Designing a nanobody against a cell division inhibitor

A tryptophan on one of the target's strands marks the site where this nanobody is modelled to sit. Leucines and valines lie alongside it, with a helix and lysine-bearing loops nearby. The target is a cell division inhibitor from Thalassotalea, or possibly one domain of it. Nothing here is measured: the structures are computed, and every effect on binding is a prediction model's presumably reasonable guess.

Target sequence: MNNLTTVSTTAKRPIHWLNVKSIQEVSQASLQYVDICKRHALDKKWVLLVNPEGEAIAALNDLPHLDKSKILKVNTTKTPVSFDNIKSALCKGNCSAVVLCNPCLKQQEIAELQKYARLGKTECVVLTNNKTIH

Starting nanobody: QVQLVESGGGLVQAGGSLRLSCTASGRGPGTYDMAWFRQAPGKEREFLATVSKDGSIIYYMDSVKGRFTISRDKGKNTVYLQMDSLKPEDTAVYYCTAGQLISMDFPYWGQGTQVTVSS

Predicted starting complex, target first:
Amino acid sequence: MNNLTTVSTTAKRPIHWLNVKSIQEVSQASLQYVDICKRHALDKKWVLLVNPEGEAIAALNDLPHLDKSKILKVNTTKTPVSFDNIKSALCKGNCSAVVLCNPCLKQQEIAELQKYARLGKTECVVLTNNKTIH
Amino acid sequence: QVQLVESGGGLVQAGGSLRLSCTASGRGPGTYDMAWFRQAPGKEREFLATVSKDGSIIYYMDSVKGRFTISRDKGKNTVYLQMDSLKPEDTAVYYCTAGQLISMDFPYWGQGTQVTVSS
Repeated sequence: MNNLTTVSTTAKRPIHWLNVKSIQEVSQASLQYVDICKRHALDKKWVLLVNPEGEAIAALNDLPHLDKSKILKVNTTKTPVSFDNIKSALCKGNCSAVVLCNPCLKQQEIAELQKYARLGKTECVVLTNNKTIH
Repeated sequence: QVQLVESGGGLVQAGGSLRLSCTASGRGPGTYDMAWFRQAPGKEREFLATVSKDGSIIYYMDSVKGRFTISRDKGKNTVYLQMDSLKPEDTAVYYCTAGQLISMDFPYWGQGTQVTVSS
């Protein structure tokens, strides 16, 4: 692991393909959705949101200048998203970002997502309301 | 492997309607998400609409939203594209596809059906 953790002008961290964030409030989740969608707004690829909370994702509707034509919101409450499904979403190259909301994944599976995100050049963000991922 | 057959294309006047059908057969057609693409001459293929295998997720591109409706029958092996308020720019070969929505990966394609909208 290269030590690029300082915020000095002499060293930079590698691009983080995986970000895991603990979200306690709806407003924090809303800010994440807005930030991610804005960061990828100029990409021709999809932004995939898996099981976003309805109240939190509604914040995107309050942004009239955000192009939502490449934002795909998928609710899979009947069938949980498997690790293999997420791996495919990250490594196939069709998405520029994938946001996972409270995914039903083991800790070791979450840790491995960075490899697949890097391979597909797809930013992966995991939003969870606790430190334990089921 | 799943096999996909489209039907219902043809010639229609601007402002008219057509209904495309796609029947999936072979191995496990109900296990796939389904989508419609189109390709006009000299242009790249364009994603239009998709419906998940359980029907719970439906998505439309802005260019067709409000004019096109995707649906899937109870057996889940037939998918329809109802096309209303057709415009000359909708002229294209329309393809039914099957795959996985969550990865936006649709590797199975039908032969295509021609839709021509005259002014």

Numbering runs sequentially along each chain and follows no antibody scheme. At the start, the binder's CDR3 loop lies against target residues that include Trp46, Leu48 and Asn94, CDR2 meets the strand around Leu72, and the framework also touches Trp46. Each round makes one change to the incumbent, the best design so far, and is judged against it.

Problem. Does I102L, in CDR3, impair predicted binding to the target?

Solution. No, it improves predicted binding, and Leu102 is carried forward. Ile102 rests against target Leu48, Val50, Val81 and Asn85. Leucine trades Val50 for Val74 and keeps the others, while binder Ser56 comes to touch target Lys78. Both side chains are nonpolar and equal in size, so the gain probably reflects shape, with leucine branching farther from the backbone.

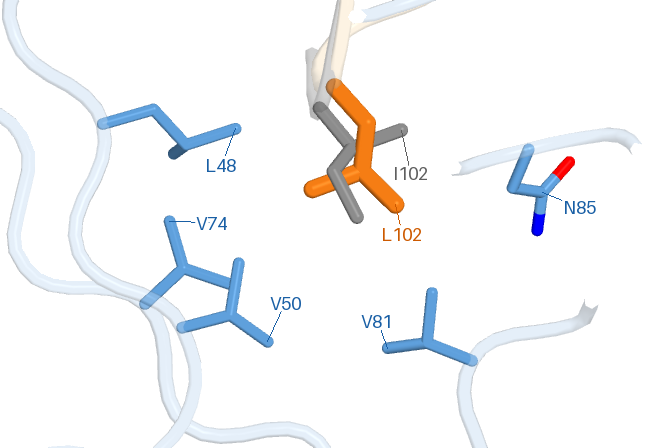
I102L beside target Leu48, Val50, Val74, Val81 and Asn85, with the old side chain gray, the new one orange and target residues blue. In every panel, a dashed line is a polar contact in that particular model; the description keeps to bonds found in a majority of the models.

Problem. Is the interaction likely to be reinforced by S103N, also in CDR3?

Solution. No, it is likely undermined, and serine stays. Ser103 lies against Ser88 and Lys92 on the target's helix, and its backbone hydrogen-bonds to target Asn94. Asparagine keeps that bond, adds one to Ser88, and touches Ala89 and Lys92. These contacts do not explain the loss, though stripping water from an amide may cost more than the new bond repays.

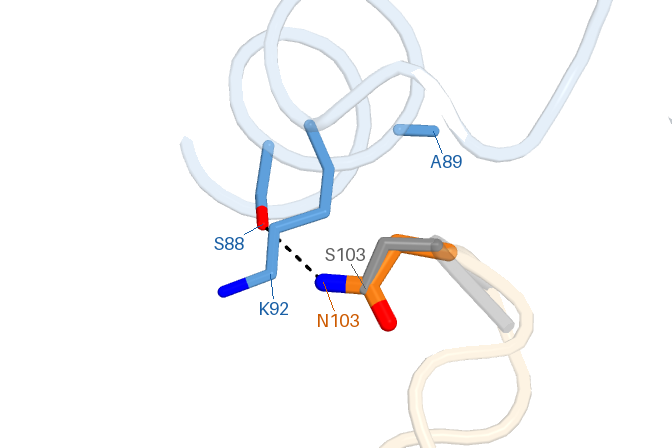
S103N with target Ser88, Ala89 and Lys92.

Problem. Is the CDR2 variant Y59I predicted to be worse at binding than the incumbent?

Solution. No, it is predicted to be better and becomes the incumbent. Tyr59 hydrogen-bonds to the backbone of target Ile71 and leans on Leu72 and Lys73. Isoleucine gives these up for Val74, which binder Ile57 stops touching, and binder Ser56 leaves target Lys78. A compact nonpolar group may suit this strand well enough to outweigh the lost bond.

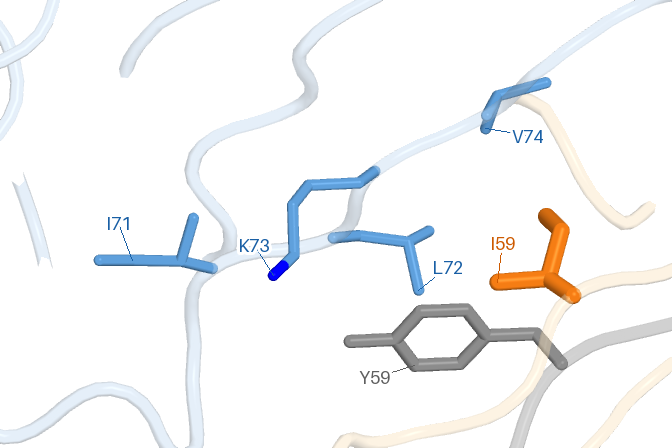
Y59I with target Ile71, Leu72, Lys73 and Val74.

Problem. Does M104F, in CDR3, reduce the binder's predicted affinity?

Solution. Yes, predicted affinity falls sharply, so methionine remains. Both residues nestle against target Trp46 and Leu72 and make a backbone hydrogen bond to Asn94. The partners alone cannot account for so large a drop. Plausibly, flexible methionine bends into a space that a rigid ring fits poorly.

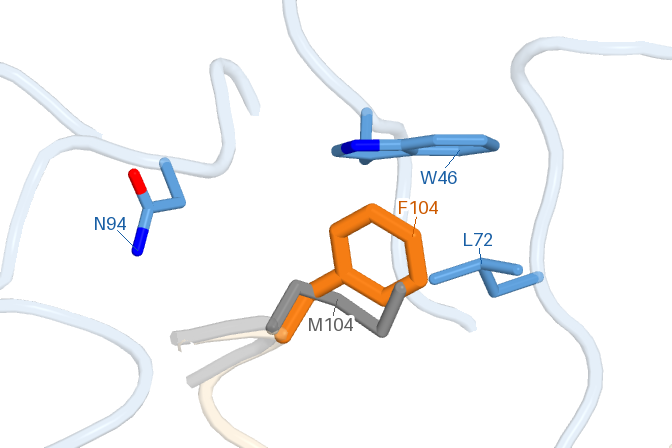
M104F with target Trp46, Leu72 and Asn94.

Problem. Does the CDR3 change D105T impair modelled binding?

Solution. Yes, modelled binding is impaired, and aspartate is kept. Asp105 forms a salt bridge with target Lys92, whereas threonine hydrogen-bonds to target Asn94. The neutral bond appears to be a poor substitute for a negative charge beside the lysine.

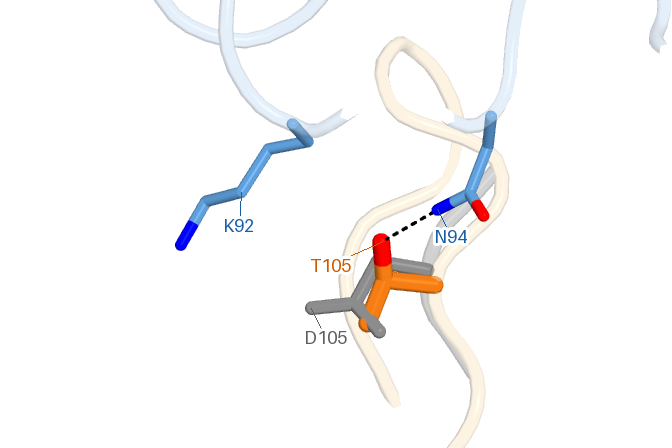
D105T with target Lys92 and Asn94.

Problem. Is S56Y, in CDR2, likely to reinforce the interaction?

Solution. Yes, it is likely reinforced, and Tyr56 joins the incumbent. Ser56 has no steady partner at this point, but tyrosine reaches Lys78 and Thr79 in a target loop. Binder Asp54 also gains a hydrogen bond to Thr79, and binder Ile57 settles against Val74 and Thr79. The longer side chain seems to close a gap that serine leaves.

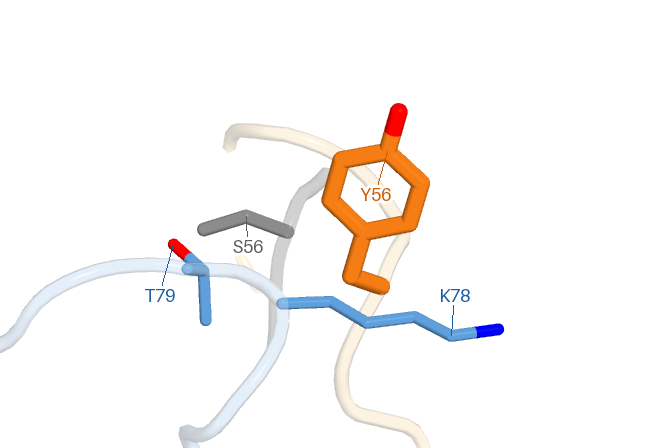
S56Y with target Lys78 and Thr79.

Problem. Is the CDR3 variant S103L expected to bind worse than the incumbent?

Solution. No, it is predicted to be about equivalent, so serine stays. Leucine meets the same target residues, Ser88, Ala89 and Lys92, and preserves the backbone bond to Asn94. Elsewhere, binder Ile59 gains target Leu72 while binder Tyr56 loses Thr79. The helix apparently has room for nonpolar bulk here without rewarding it.

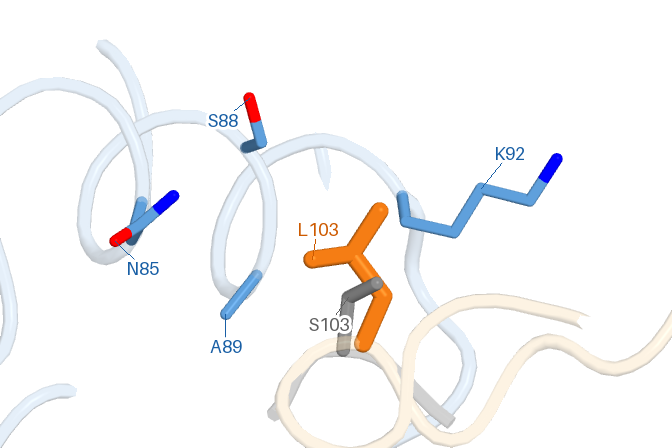
S103L with target Asn85, Ser88, Ala89 and Lys92.

Problem. Does L102W, in CDR3, reduce computed affinity for the target?

Solution. No, computed affinity seems to increase, and Trp102 is adopted. Leucine here touches target Leu48, Val81 and Asn85. Tryptophan lets go of Leu48 but spreads across Val50, Val74, Thr76, Val81 and Asn85. Binder Asp62 gains a salt bridge to target Lys73, while binder Asp54 and Ile57 lose their recently gained contacts. The broad indole ring probably covers this valine-rich patch more fully than either smaller residue.

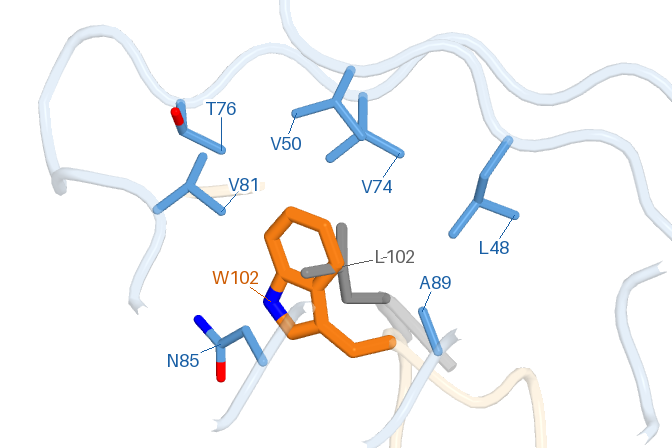
L102W with target Leu48, Val50, Val74, Thr76, Val81, Asn85 and Ala89.

Problem. Does M104W, in CDR3, impair predicted binding?

Solution. Yes, predicted binding is impaired, and Met104 stays. Tryptophan retains target Trp46, Leu72 and the backbone bond to Asn94. Binder Trp102 even gains a backbone hydrogen bond with target Ala89, and binder Ser103 touches Ser88. Still, both aromatics tried here fare worse than methionine, which suggests that this spot needs a slim, adaptable side chain.

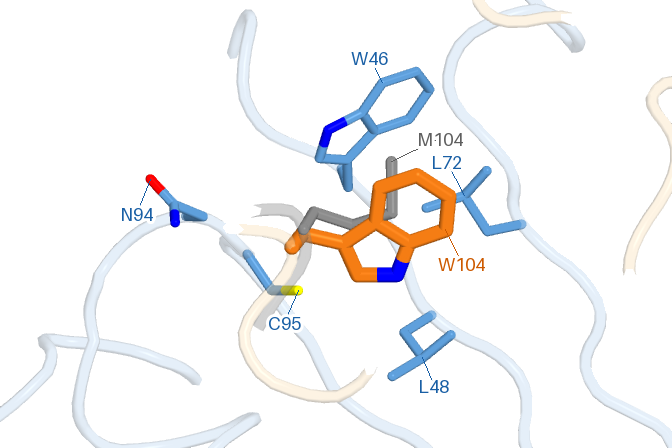
M104W with target Trp46, Leu48, Leu72, Asn94 and Cys95.

Problem. Is the interaction likely to be reinforced by Y56R, in CDR2?

Solution. No, it is likely left as is, and tyrosine remains. Tyr56 lies against target Lys78, whereas arginine hydrogen-bonds to Thr79, and binder Trp102 picks up target Leu48. One way of holding the loop seems about as useful as the other.

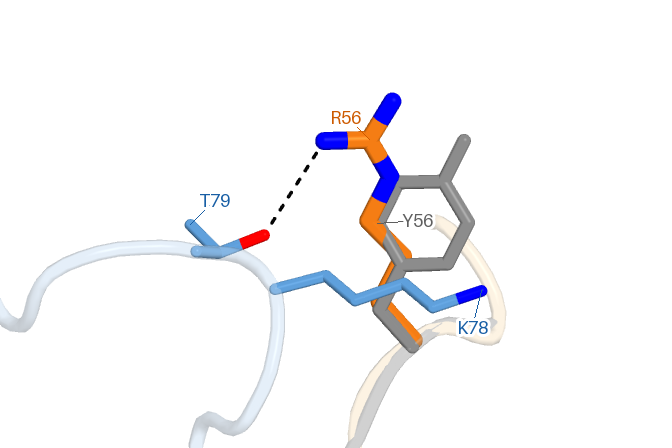
Y56R with target Lys78 and Thr79.

Problem. Is the CDR1 variant P29A predicted to bind worse than the incumbent?

Solution. No, the two are predicted to be roughly equivalent, and proline is retained. Neither residue makes steady contact with the target, although binder Ile59 gains target Leu72. Proline's stiffening of this loop apparently matters little to the interface.

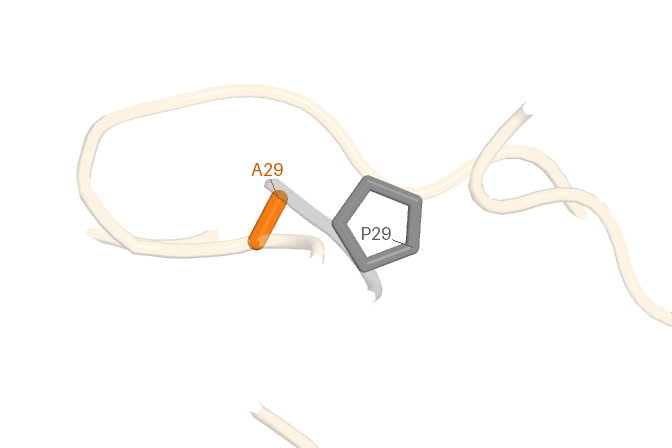
P29A, with the old binder laid onto the new pose and no target residue close enough to draw.

Problem. Does D54N, in CDR2, reduce the binder's expected affinity?

Solution. No, expected affinity seems steady, so Asp54 stays. Aspartate and asparagine each only graze target Thr79. With so little contact, the charge probably has little to contribute.

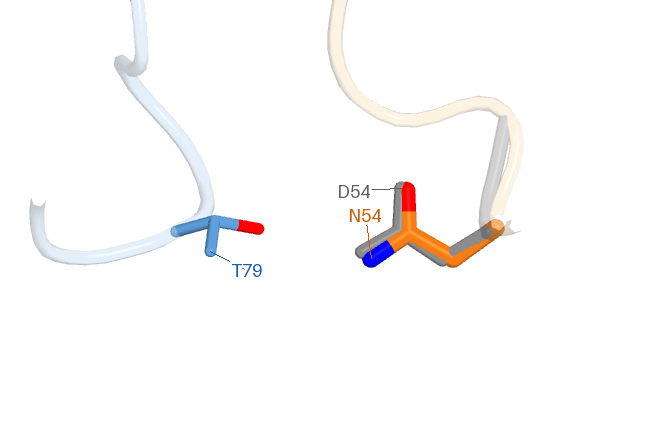
D54N with target Thr79.

Problem. Does the CDR2 change Y56N impair modelled binding?

Solution. No, modelled binding is left intact, and the incumbent stands. Asparagine rests against target Lys78 just as tyrosine does, so an aromatic ring seems unnecessary for reaching this loop.

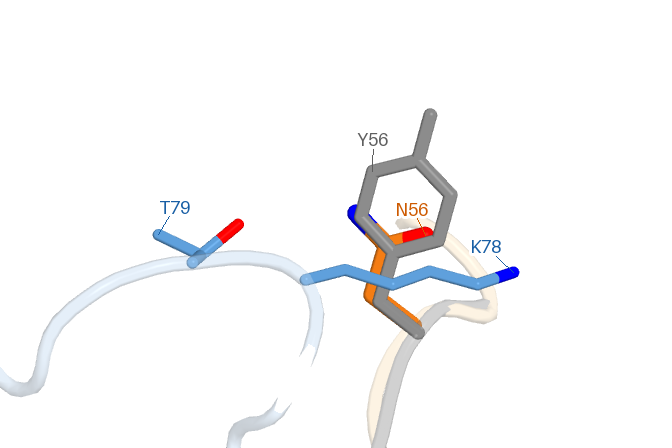
Y56N with target Lys78 and Thr79.

Problem. Is G99Y, in CDR3, likely to reinforce the interaction?

Solution. Yes, it is likely reinforced, and Tyr99 is carried forward. Neither glycine nor tyrosine steadily touches the target. The new contacts arise elsewhere: binder Phe37 meets target Trp46, binder Ile57 meets Val74, and binder Met61 meets Leu72. The effect is presumably indirect, perhaps because replacing a flexible glycine braces CDR3 and adjusts how the nanobody sits.

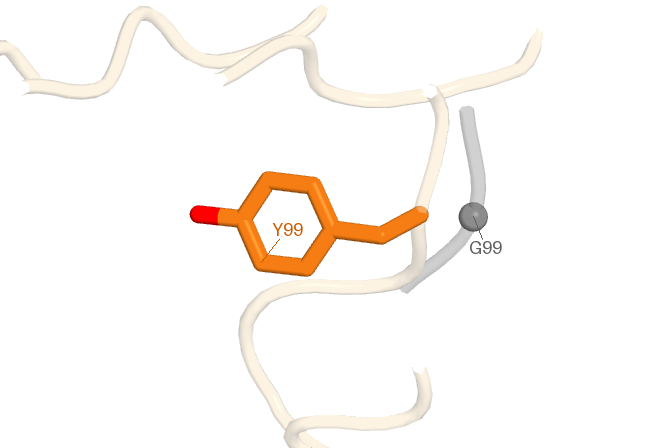
G99Y, with no target residue close enough to draw.

Problem. Is the CDR3 variant S103G expected to be worse at binding than the incumbent?

Solution. Yes, it is predicted to be worse, so serine is kept. Glycine preserves the backbone bond to target Asn94 but loses the contact with Lys92, and binder Phe37 slips off target Trp46. Serine and leucine may both provide support against the helix, or restraint of the loop, that glycine cannot.

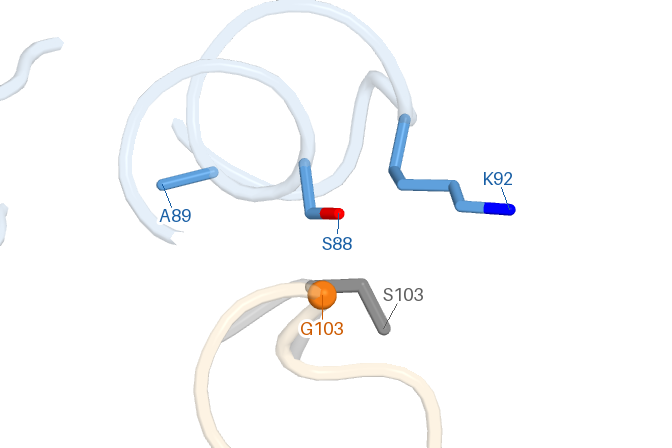
S103G with target Ser88, Ala89 and Lys92.

Problem. Does Y56E, in CDR2, reduce predicted affinity for the target?

Solution. No, predicted affinity seems steady, and Tyr56 remains. Tyrosine touches target Lys78 and Thr79, while glutamate keeps only Lys78 and forms no salt bridge with it. Since arginine, asparagine and glutamate all match tyrosine, reach beyond serine seems to matter more here than charge.

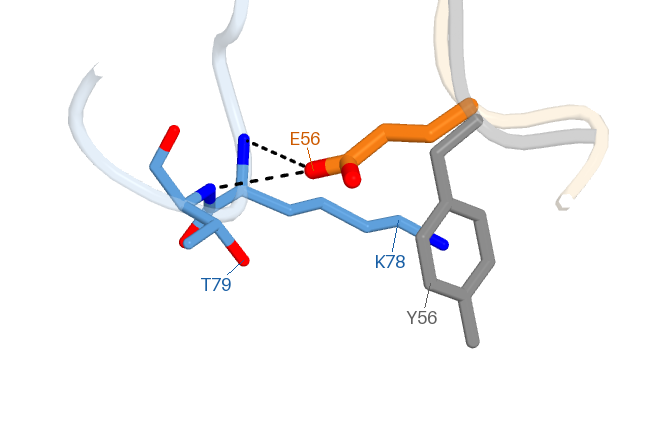
Y56E with target Lys78 and Thr79.

The best design overall carries S56Y/Y59I/G99Y/I102W. It is predicted to bind far better than the starting nanobody, and its interface is modelled with confidence.

Final nanobody: QVQLVESGGGLVQAGGSLRLSCTASGRGPGTYDMAWFRQAPGKEREFLATVSKDGYIIIYMDSVKGRFTISRDKGKNTVYLQMDSLKPEDTAVYYCTAYQLWSMDFPYWGQGTQVTVSS

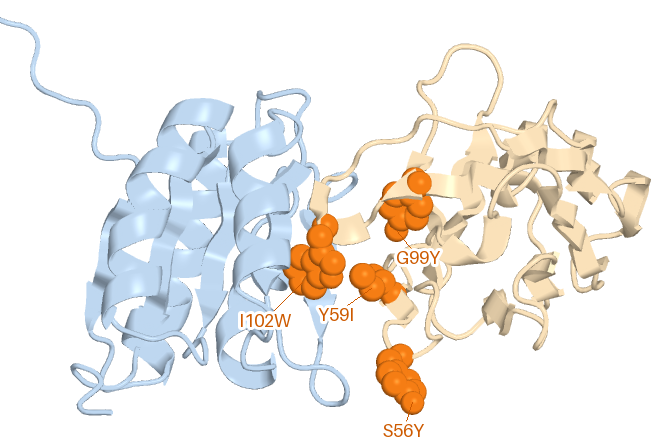
The whole final complex, with the target pale blue, the binder pale orange and side chains that differ from the start as orange spheres.

For this target, the predictions favor a nonpolar core supplied largely by CDR3. Binder position 102 does best with tryptophan over target Val50, Val74, Thr76, Val81 and Asn85. Position 104 favors flexible methionine among target Trp46, Leu48, Leu72 and Cys95, with binder Phe37, Phe47 and Phe106 also gathered at Trp46. The backbones of binder residues 103 and 104 hydrogen-bond to target Asn94. Position 103 accepts serine or leucine, and position 105 favors aspartate, probably for its charge, although its bridge to target Lys92 is not evident in the final model.

Around this core, the predictions favor isoleucine at binder position 59 against target Val74, a side chain longer than serine at 56 toward target Lys78, and tyrosine at 99 as likely indirect support. The changes tried at 29 and 54 make little difference. The choices to avoid, by these predictions, are asparagine or glycine at 103, threonine at 105, and aromatic rings at 104, especially phenylalanine.